Biochemist: The target is the bacterial UPF0235 protein KJ550_08460.

Target sequence: MLFLQENPQGIIFKVFVQPKSSKNTIAGLYGDALKIKLTAPPIDGAANKMCIKFLAKCLKVPKTSLEIISGHTSRTKYVLYKQKHNNKDRREDVERFKKEFEQLLNAKKQLDNLS

Starting binder: GEEERRKRRIRELRREIQREKNAIKALLDEAERIGPDMPRGKELIAMADQHTYNEFMKQLELLRLQ

Structure prediction before any mutation:
């Protein structure tokens, strides 16, 4: 089951990064983390920026809304999706964000089943 | 008062977070030296993952106080 945790500042999810891959891609789940493959090594700085850029594209959110809050030097990273909405818009944004996550995982499952 | 307790907790959290970061780096450096795919290397990476979770919990508390 994917780690997704709401807090007052937004939604936190867990990512597992497989480095030195041929392309950036969603690779399904690794335990409770979204597994992603990145071309960069898992070294601080450039790899973290690549991770955020890739996640923002996949989840259809601005890069500035995503922040790695723990695991900058680790393959396991905790990422915050920062919400700026008032209370009446937050529930809809949470459901939209969760739906994007589910679509990413379902698309990967379909591709794996066809292979 | 309350503001001084908040400031003390922030300083304490920053120290604890730095200790977690130092432990993660030390464990991952050692895992790379030994071989991250070797059984002992995998143990060290798992230990680093626990420290990463510990840092995460402290970073959450820090965000709430700021």
């Amino acid at each position: 089951m994917l780690f997704l945790q709401e807090n007052p500042q937004g939604i936190i999810f867990k990512v597992f990064v497989q480095p030195k891959s041929s392309k950036n891609t969603i690779a399904g789940l690794y335990g409770d983390a979204l597994k992603i493959k990145l071309t960069a090594p898992p070294i601080d700085g450039a790899a973290n920026k690549m991770c955020i850029k890739f996640l923002a594209k996949c989840l259809k959110v601005p890069k500035t809304s995503l922040e790695i809050i723990s695991g900058h030097t680790s393959r396991t990273k905790y990422v915050l999706y920062k919400q700026k909405h008032n209370n009446k818009d937050r529930r809809e944004d949470v459901e939209r964000f969760k739906k994007e996550f589910e679509q990413l995982l379902n698309a990967k499952k379909q591709l794996d089943n066809l292979s | 008062g309350e503001e001084e307790r908040r400031k003390r907790r922030i300083r304490e959290l920053r120290r604890e977070i730095q200790r977690e970061k130092n432990a993660i780096k030390a464990l991952l450096d050692e895992a790379e030296r030994i071989g991250p795919d070797m059984p002992r290397g995998k143990e060290l990476i798992a230990m680093a993952d626990q420290h990463t979770y510990n840092e995460f919990m402290k970073q959450l508390e820090l965000l709430r106080l700021q």

All structures and binding effects here are computed, and none has been measured experimentally. What happens when binder Thr52 changes to Ile?

Structural biologist: This candidate scores above the start, so Ile52 is carried forward. On the binder's second helix, Thr52 makes a backbone hydrogen bond with target Ser70 and rests against Tyr78. Isoleucine keeps both and adds close contact with target Ser70, Gly71 and Ser74. A nonpolar group in place of the hydroxyl probably fits this surface better.

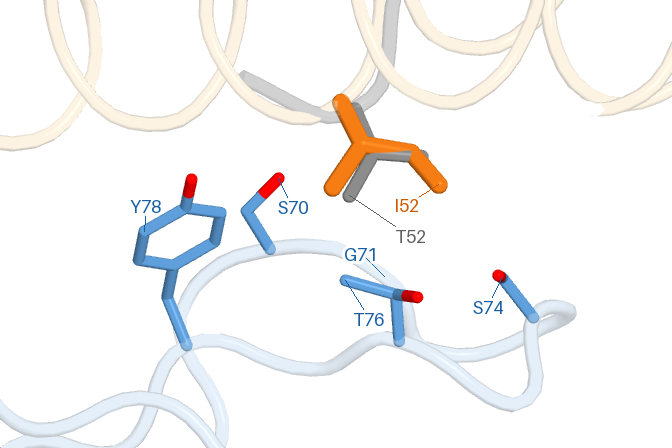
Thr52 to Ile, with the old side chain gray, the new one orange, and target Ser70, Gly71, Ser74, Thr76 and Tyr78 blue. Dashes in these pictures mark polar contacts in a single prediction; some don't hold up in repeat predictions, and the text doesn't count them.

Biochemist: What about Asp49 to Thr, a turn earlier on that helix?

Structural biologist: The predicted effect is strongly negative, and Asp49 stays. In the best design so far it only grazes target Ser74 and Thr76, though it hydrogen-bonds to Thr76 in the starting design. With threonine, the binder cannot be placed reliably, so there are no new contacts to interpret.

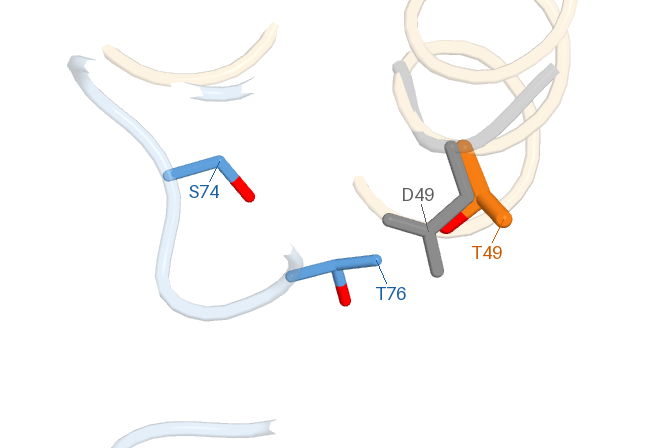
Asp49 to Thr, overlaid on the earlier pose beside target Ser74 and Thr76.

Biochemist: And Leu28 to Asp, on the binder's first helix?

Structural biologist: It scores level with the best design so far, which keeps its leucine. Leu28 leans against target Ser74, whereas aspartate hydrogen-bonds to it. That loop serine seems to accept either kind of partner.

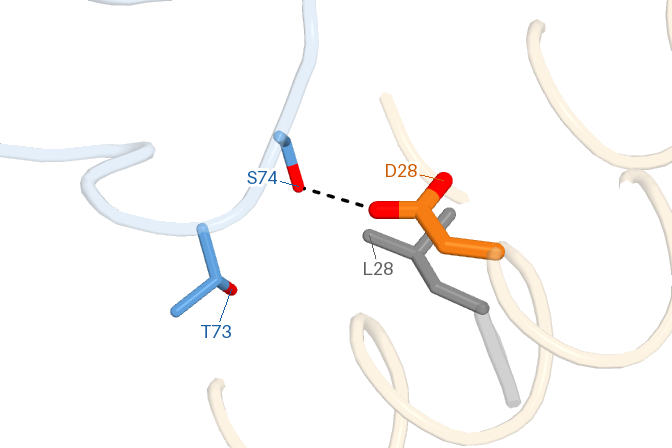
Leu28 to Asp, with target Thr73 and Ser74.

Biochemist: How does Asp49 to Leu fare?

Structural biologist: It scores far below the best design so far and is dropped. Aspartate's light contact with target Ser74 and Thr76 gives way to a complex with no dependable arrangement. Leucine branches as aspartate does, but its side chain cannot accept hydrogen bonds, which suggests that the carboxylate matters near these hydroxyls.

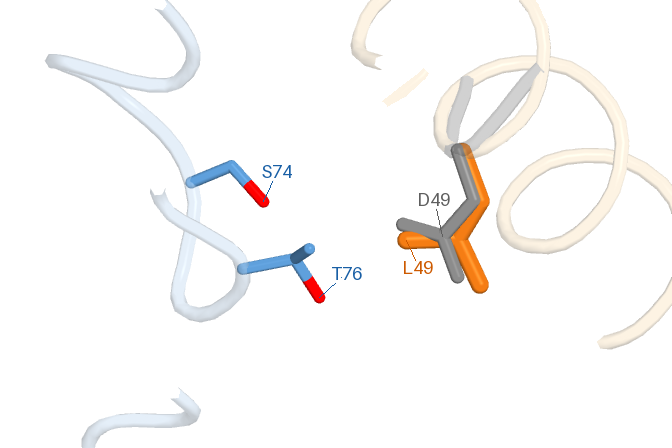
Asp49 to Leu, superimposed on the earlier pose with target Ser74 and Thr76.

Biochemist: What does Leu63 to His do, near the end of the second helix?

Structural biologist: The modelled interface deteriorates, so Leu63 remains. Histidine preserves leucine's contact with target Gln9 and adds a hydrogen bond to it, while binder Gln59 gains contact with target Ile69. However, binder Glu55 loses its hydrogen bond to target Ser70, and binder Phe56 loses contact with Ile69. Those losses may outweigh the gains.

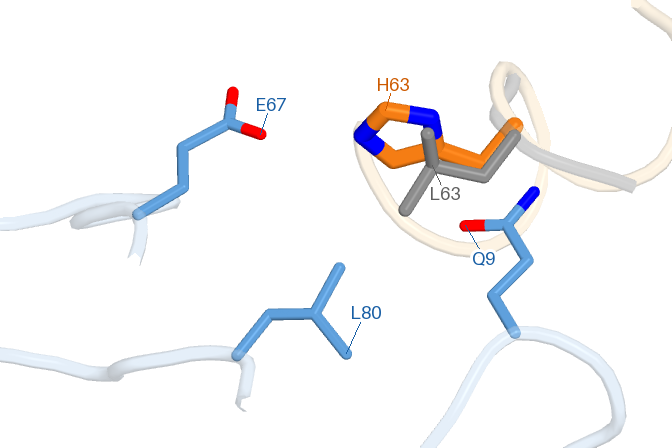
Leu63 to His, with target Gln9, Glu67 and Leu80.

Biochemist: And binder Phe56 to Tyr?

Structural biologist: Predicted binding is essentially unchanged, and the mutation is not kept. From the middle of the second helix, either ring lies against a hydrophobic patch formed by target Phe3, Ile12, Ile69 and Tyr78. The added hydroxyl finds no evident partner.

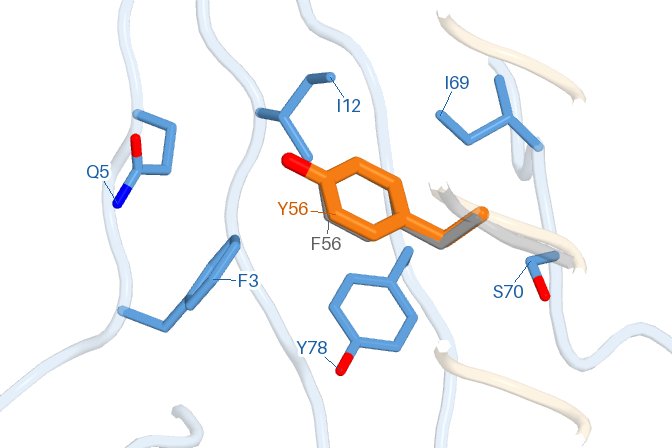
Phe56 to Tyr, among target Phe3, Ile12, Ile69 and Tyr78.

Biochemist: What about Arg64 to Gly, close to the binder's C-terminus?

Structural biologist: This is predicted to boost binding, and Gly64 joins Ile52 in the best design so far. Both arginine and glycine make only marginal contact with target Gln9, and binder Ile52 loses its contact with target Ser74. The contacts do not explain the gain.

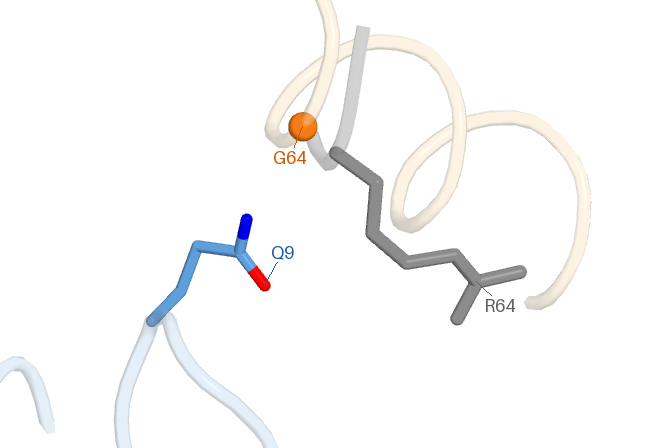
Arg64 to Gly, beside target Gln9.

Biochemist: What follows from binder Glu55 to Met?

Structural biologist: The modelled interface deteriorates sharply, and Glu55 is retained. Glutamate, on the second helix, sits against target Ser70. With methionine the binder adopts a different pose, in which the new side chain meets target Leu104. Trading a charge for a hydrophobic group may favor a competing placement.

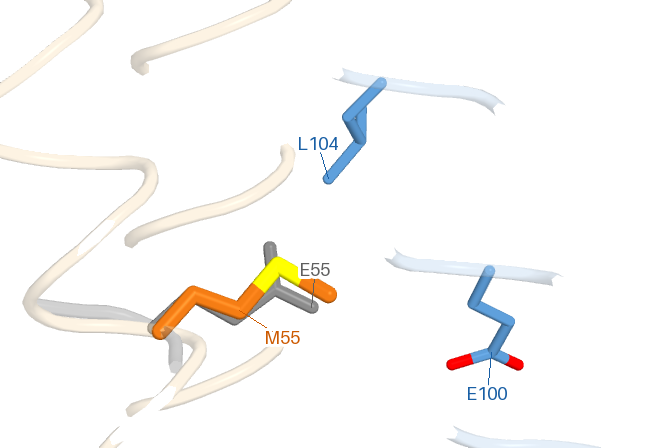
Glu55 to Met, with the old binder overlaid on the new pose near target Glu100 and Leu104.

Biochemist: How about binder Asp49 to Ala?

Structural biologist: It is predicted to diminish binding greatly and is set aside. Alanine removes the carboxylate near target Ser74 and Thr76, and again no reliable pose emerges. Since small, polar and larger nonpolar replacements all fare alike, aspartate's charge or hydrogen-bonding geometry probably matters more than its light contacts suggest.

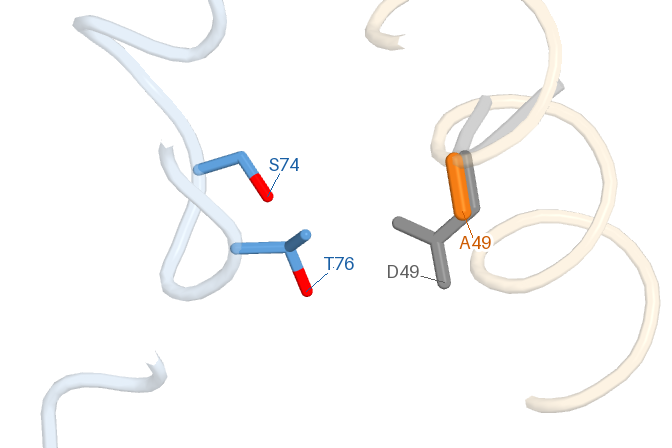
Asp49 to Ala, laid over the earlier pose with target Ser74 and Thr76.

Biochemist: And Gln59 to Leu, further along the second helix?

Structural biologist: This candidate scores far below the best design so far, so glutamine stays. Gln59 only brushes target Ile69. Leucine might seem a natural partner for isoleucine, yet the binder's placement becomes uncertain. The polar amide may be needed, though the contacts do not show why.

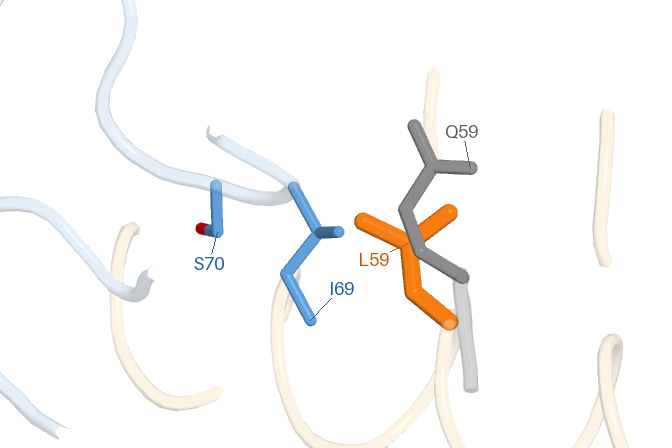
Gln59 to Leu, with target Ile69 and Ser70.

Biochemist: What is the effect of binder Phe56 to Ala?

Structural biologist: The modelled interface improves greatly, and Ala56 is carried forward. Alanine still touches target Ile69 and Tyr78 but no longer reaches Phe3 or Ile12. Meanwhile, binder Asp49 settles against target Thr76, binder Tyr53 against target Phe3, and binder Gln59 against target Ile69. Removing the rigid ring plausibly lets the helix seat better along its length.

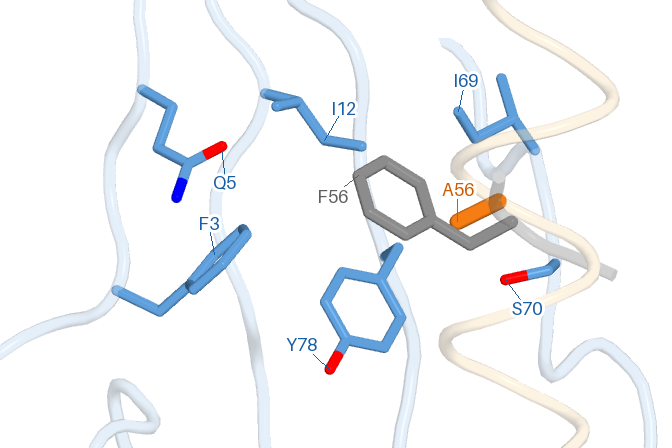
Phe56 to Ala, with target Phe3, Ile12, Ile69 and Tyr78.

Biochemist: What about binder Gly64 to Leu?

Structural biologist: The predicted effect is neutral, and Gly64 stays. Glycine hardly reaches target Gln9, while leucine rests on neighboring Pro8. This extra nonpolar contact at the end of the helix appears to add little.

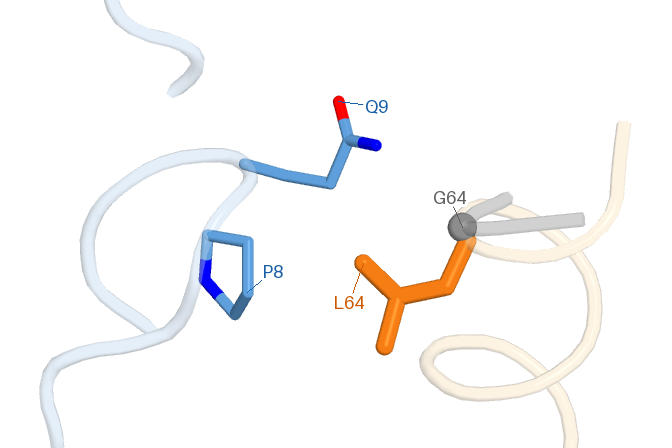
Gly64 to Leu, beside target Pro8 and Gln9.

Biochemist: How does binder Ile52 to Val compare?

Structural biologist: It scores about even with the best design so far, which keeps Ile52. Valine preserves the backbone hydrogen bond with target Ser70 and the contacts with Ser70, Gly71 and Tyr78. A branched nonpolar side chain seems sufficient, even one carbon shorter.

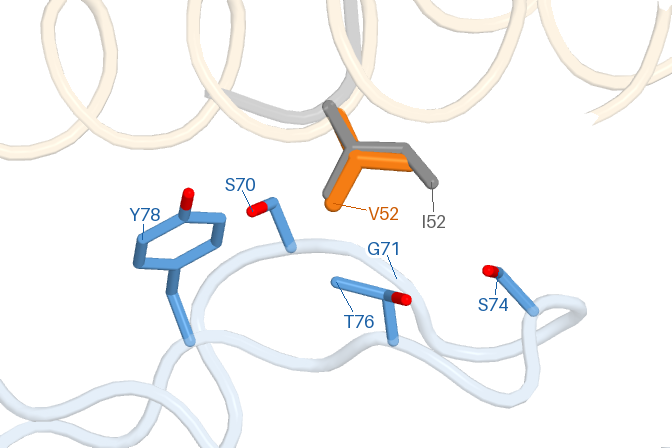
Ile52 to Val, with target Ser70, Gly71 and Tyr78.

Biochemist: And Tyr53 to Lys, at the next binder position?

Structural biologist: The modelled interface holds steady, and Tyr53 remains. Both side chains lie against target Phe3 and Tyr78. Lysine's hydrocarbon stretch probably stands in for the ring, so an aromatic residue does not seem essential.

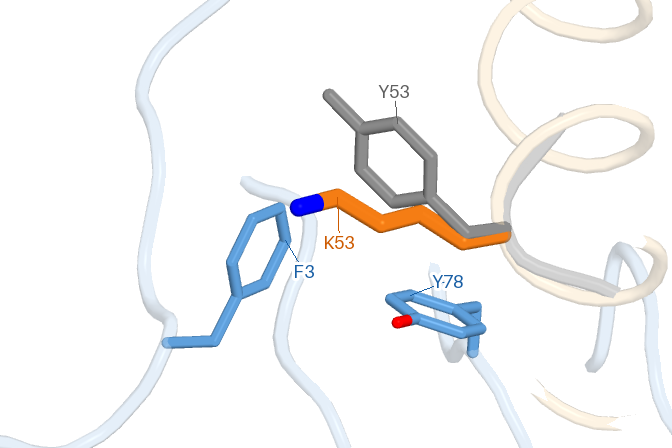
Tyr53 to Lys, with target Phe3 and Tyr78.

Biochemist: What does binder Gly64 to His do?

Structural biologist: Predicted binding hardly moves, so glycine is kept. Histidine replaces the faint contact with target Gln9 by leaning on Pro8, as leucine does. With glycine, leucine and histidine comparable, the earlier gain may come from removing arginine rather than from anything special about glycine.

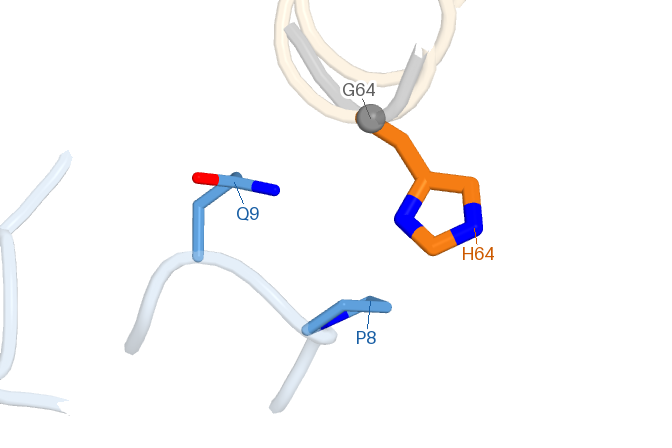
Gly64 to His, beside target Pro8 and Gln9.

Biochemist: And binder Ala56 to Met?

Structural biologist: This candidate ties with the best design so far, and Ala56 stays. Methionine keeps target Ile69 and Tyr78 and reaches Phe3 and Ile12, as phenylalanine does. Binder Leu60 gains contact with target Gln9 but loses target Leu80. Because a long, flexible side chain is tolerated, the aromatic residues' drawback is more likely shape or rigidity than size alone.

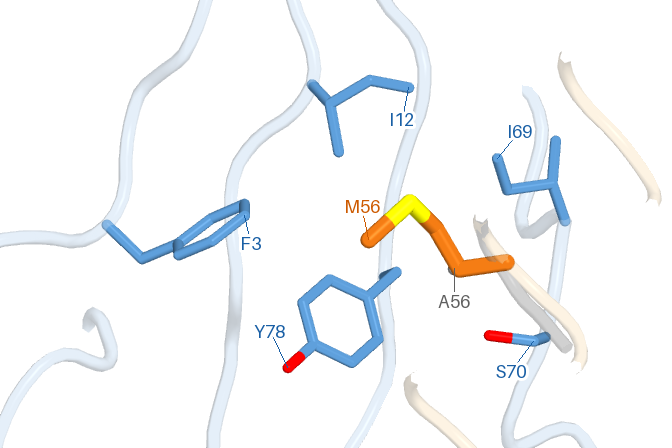
Ala56 to Met, among target Phe3, Ile12, Ile69 and Tyr78.

Biochemist: Which design comes out best overall?

Structural biologist: The one combining Thr52 to Ile, Arg64 to Gly and Phe56 to Ala. It scores far above the start, and its interface is predicted with confidence.

Final sequence: GEEERRKRRIRELRREIQREKNAIKALLDEAERIGPDMPRGKELIAMADQHIYNEAMKQLELLGLQ

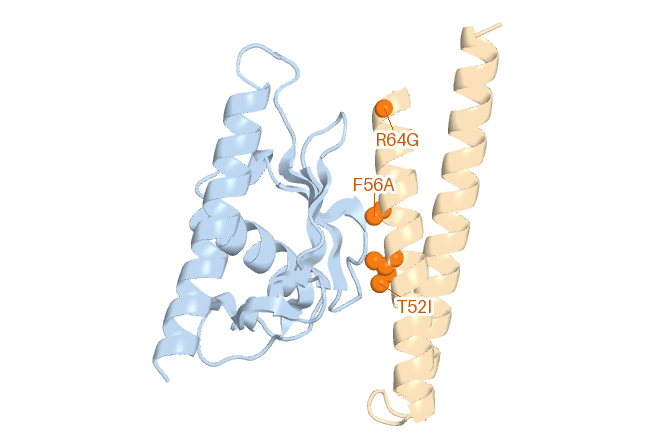
The final complex, with the target pale blue, the binder pale orange, and side chains that differ from the start as orange spheres.

Biochemist: What does this target want from a binder?

Structural biologist: The predictions favor a helix lying across the target's strand residues Ile12, Ile69, Ser70, Thr76, Tyr78 and Leu80. At its center, they favor isoleucine or valine at binder position 52, against target Ser70, Gly71 and Tyr78, and alanine or flexible methionine at 56. Position 53 can cover target Phe3 and Tyr78 with either tyrosine or lysine. Binder Leu60, never varied here, meets target Asn7, Ile12, Ile69 and Leu80, while binder Leu63 rests on target Gln9.

The predictions also favor keeping the binder's polar Asp49, which hydrogen-bonds to target Thr76, along with Glu55 by target Ser70 and Gln59 by target Ile69. Binder positions 28 and 64 are more permissive. The changes expected to weaken binding are replacing Asp49, or introducing methionine at 55, leucine at 59, an aromatic ring at 56, histidine at 63 or arginine at 64.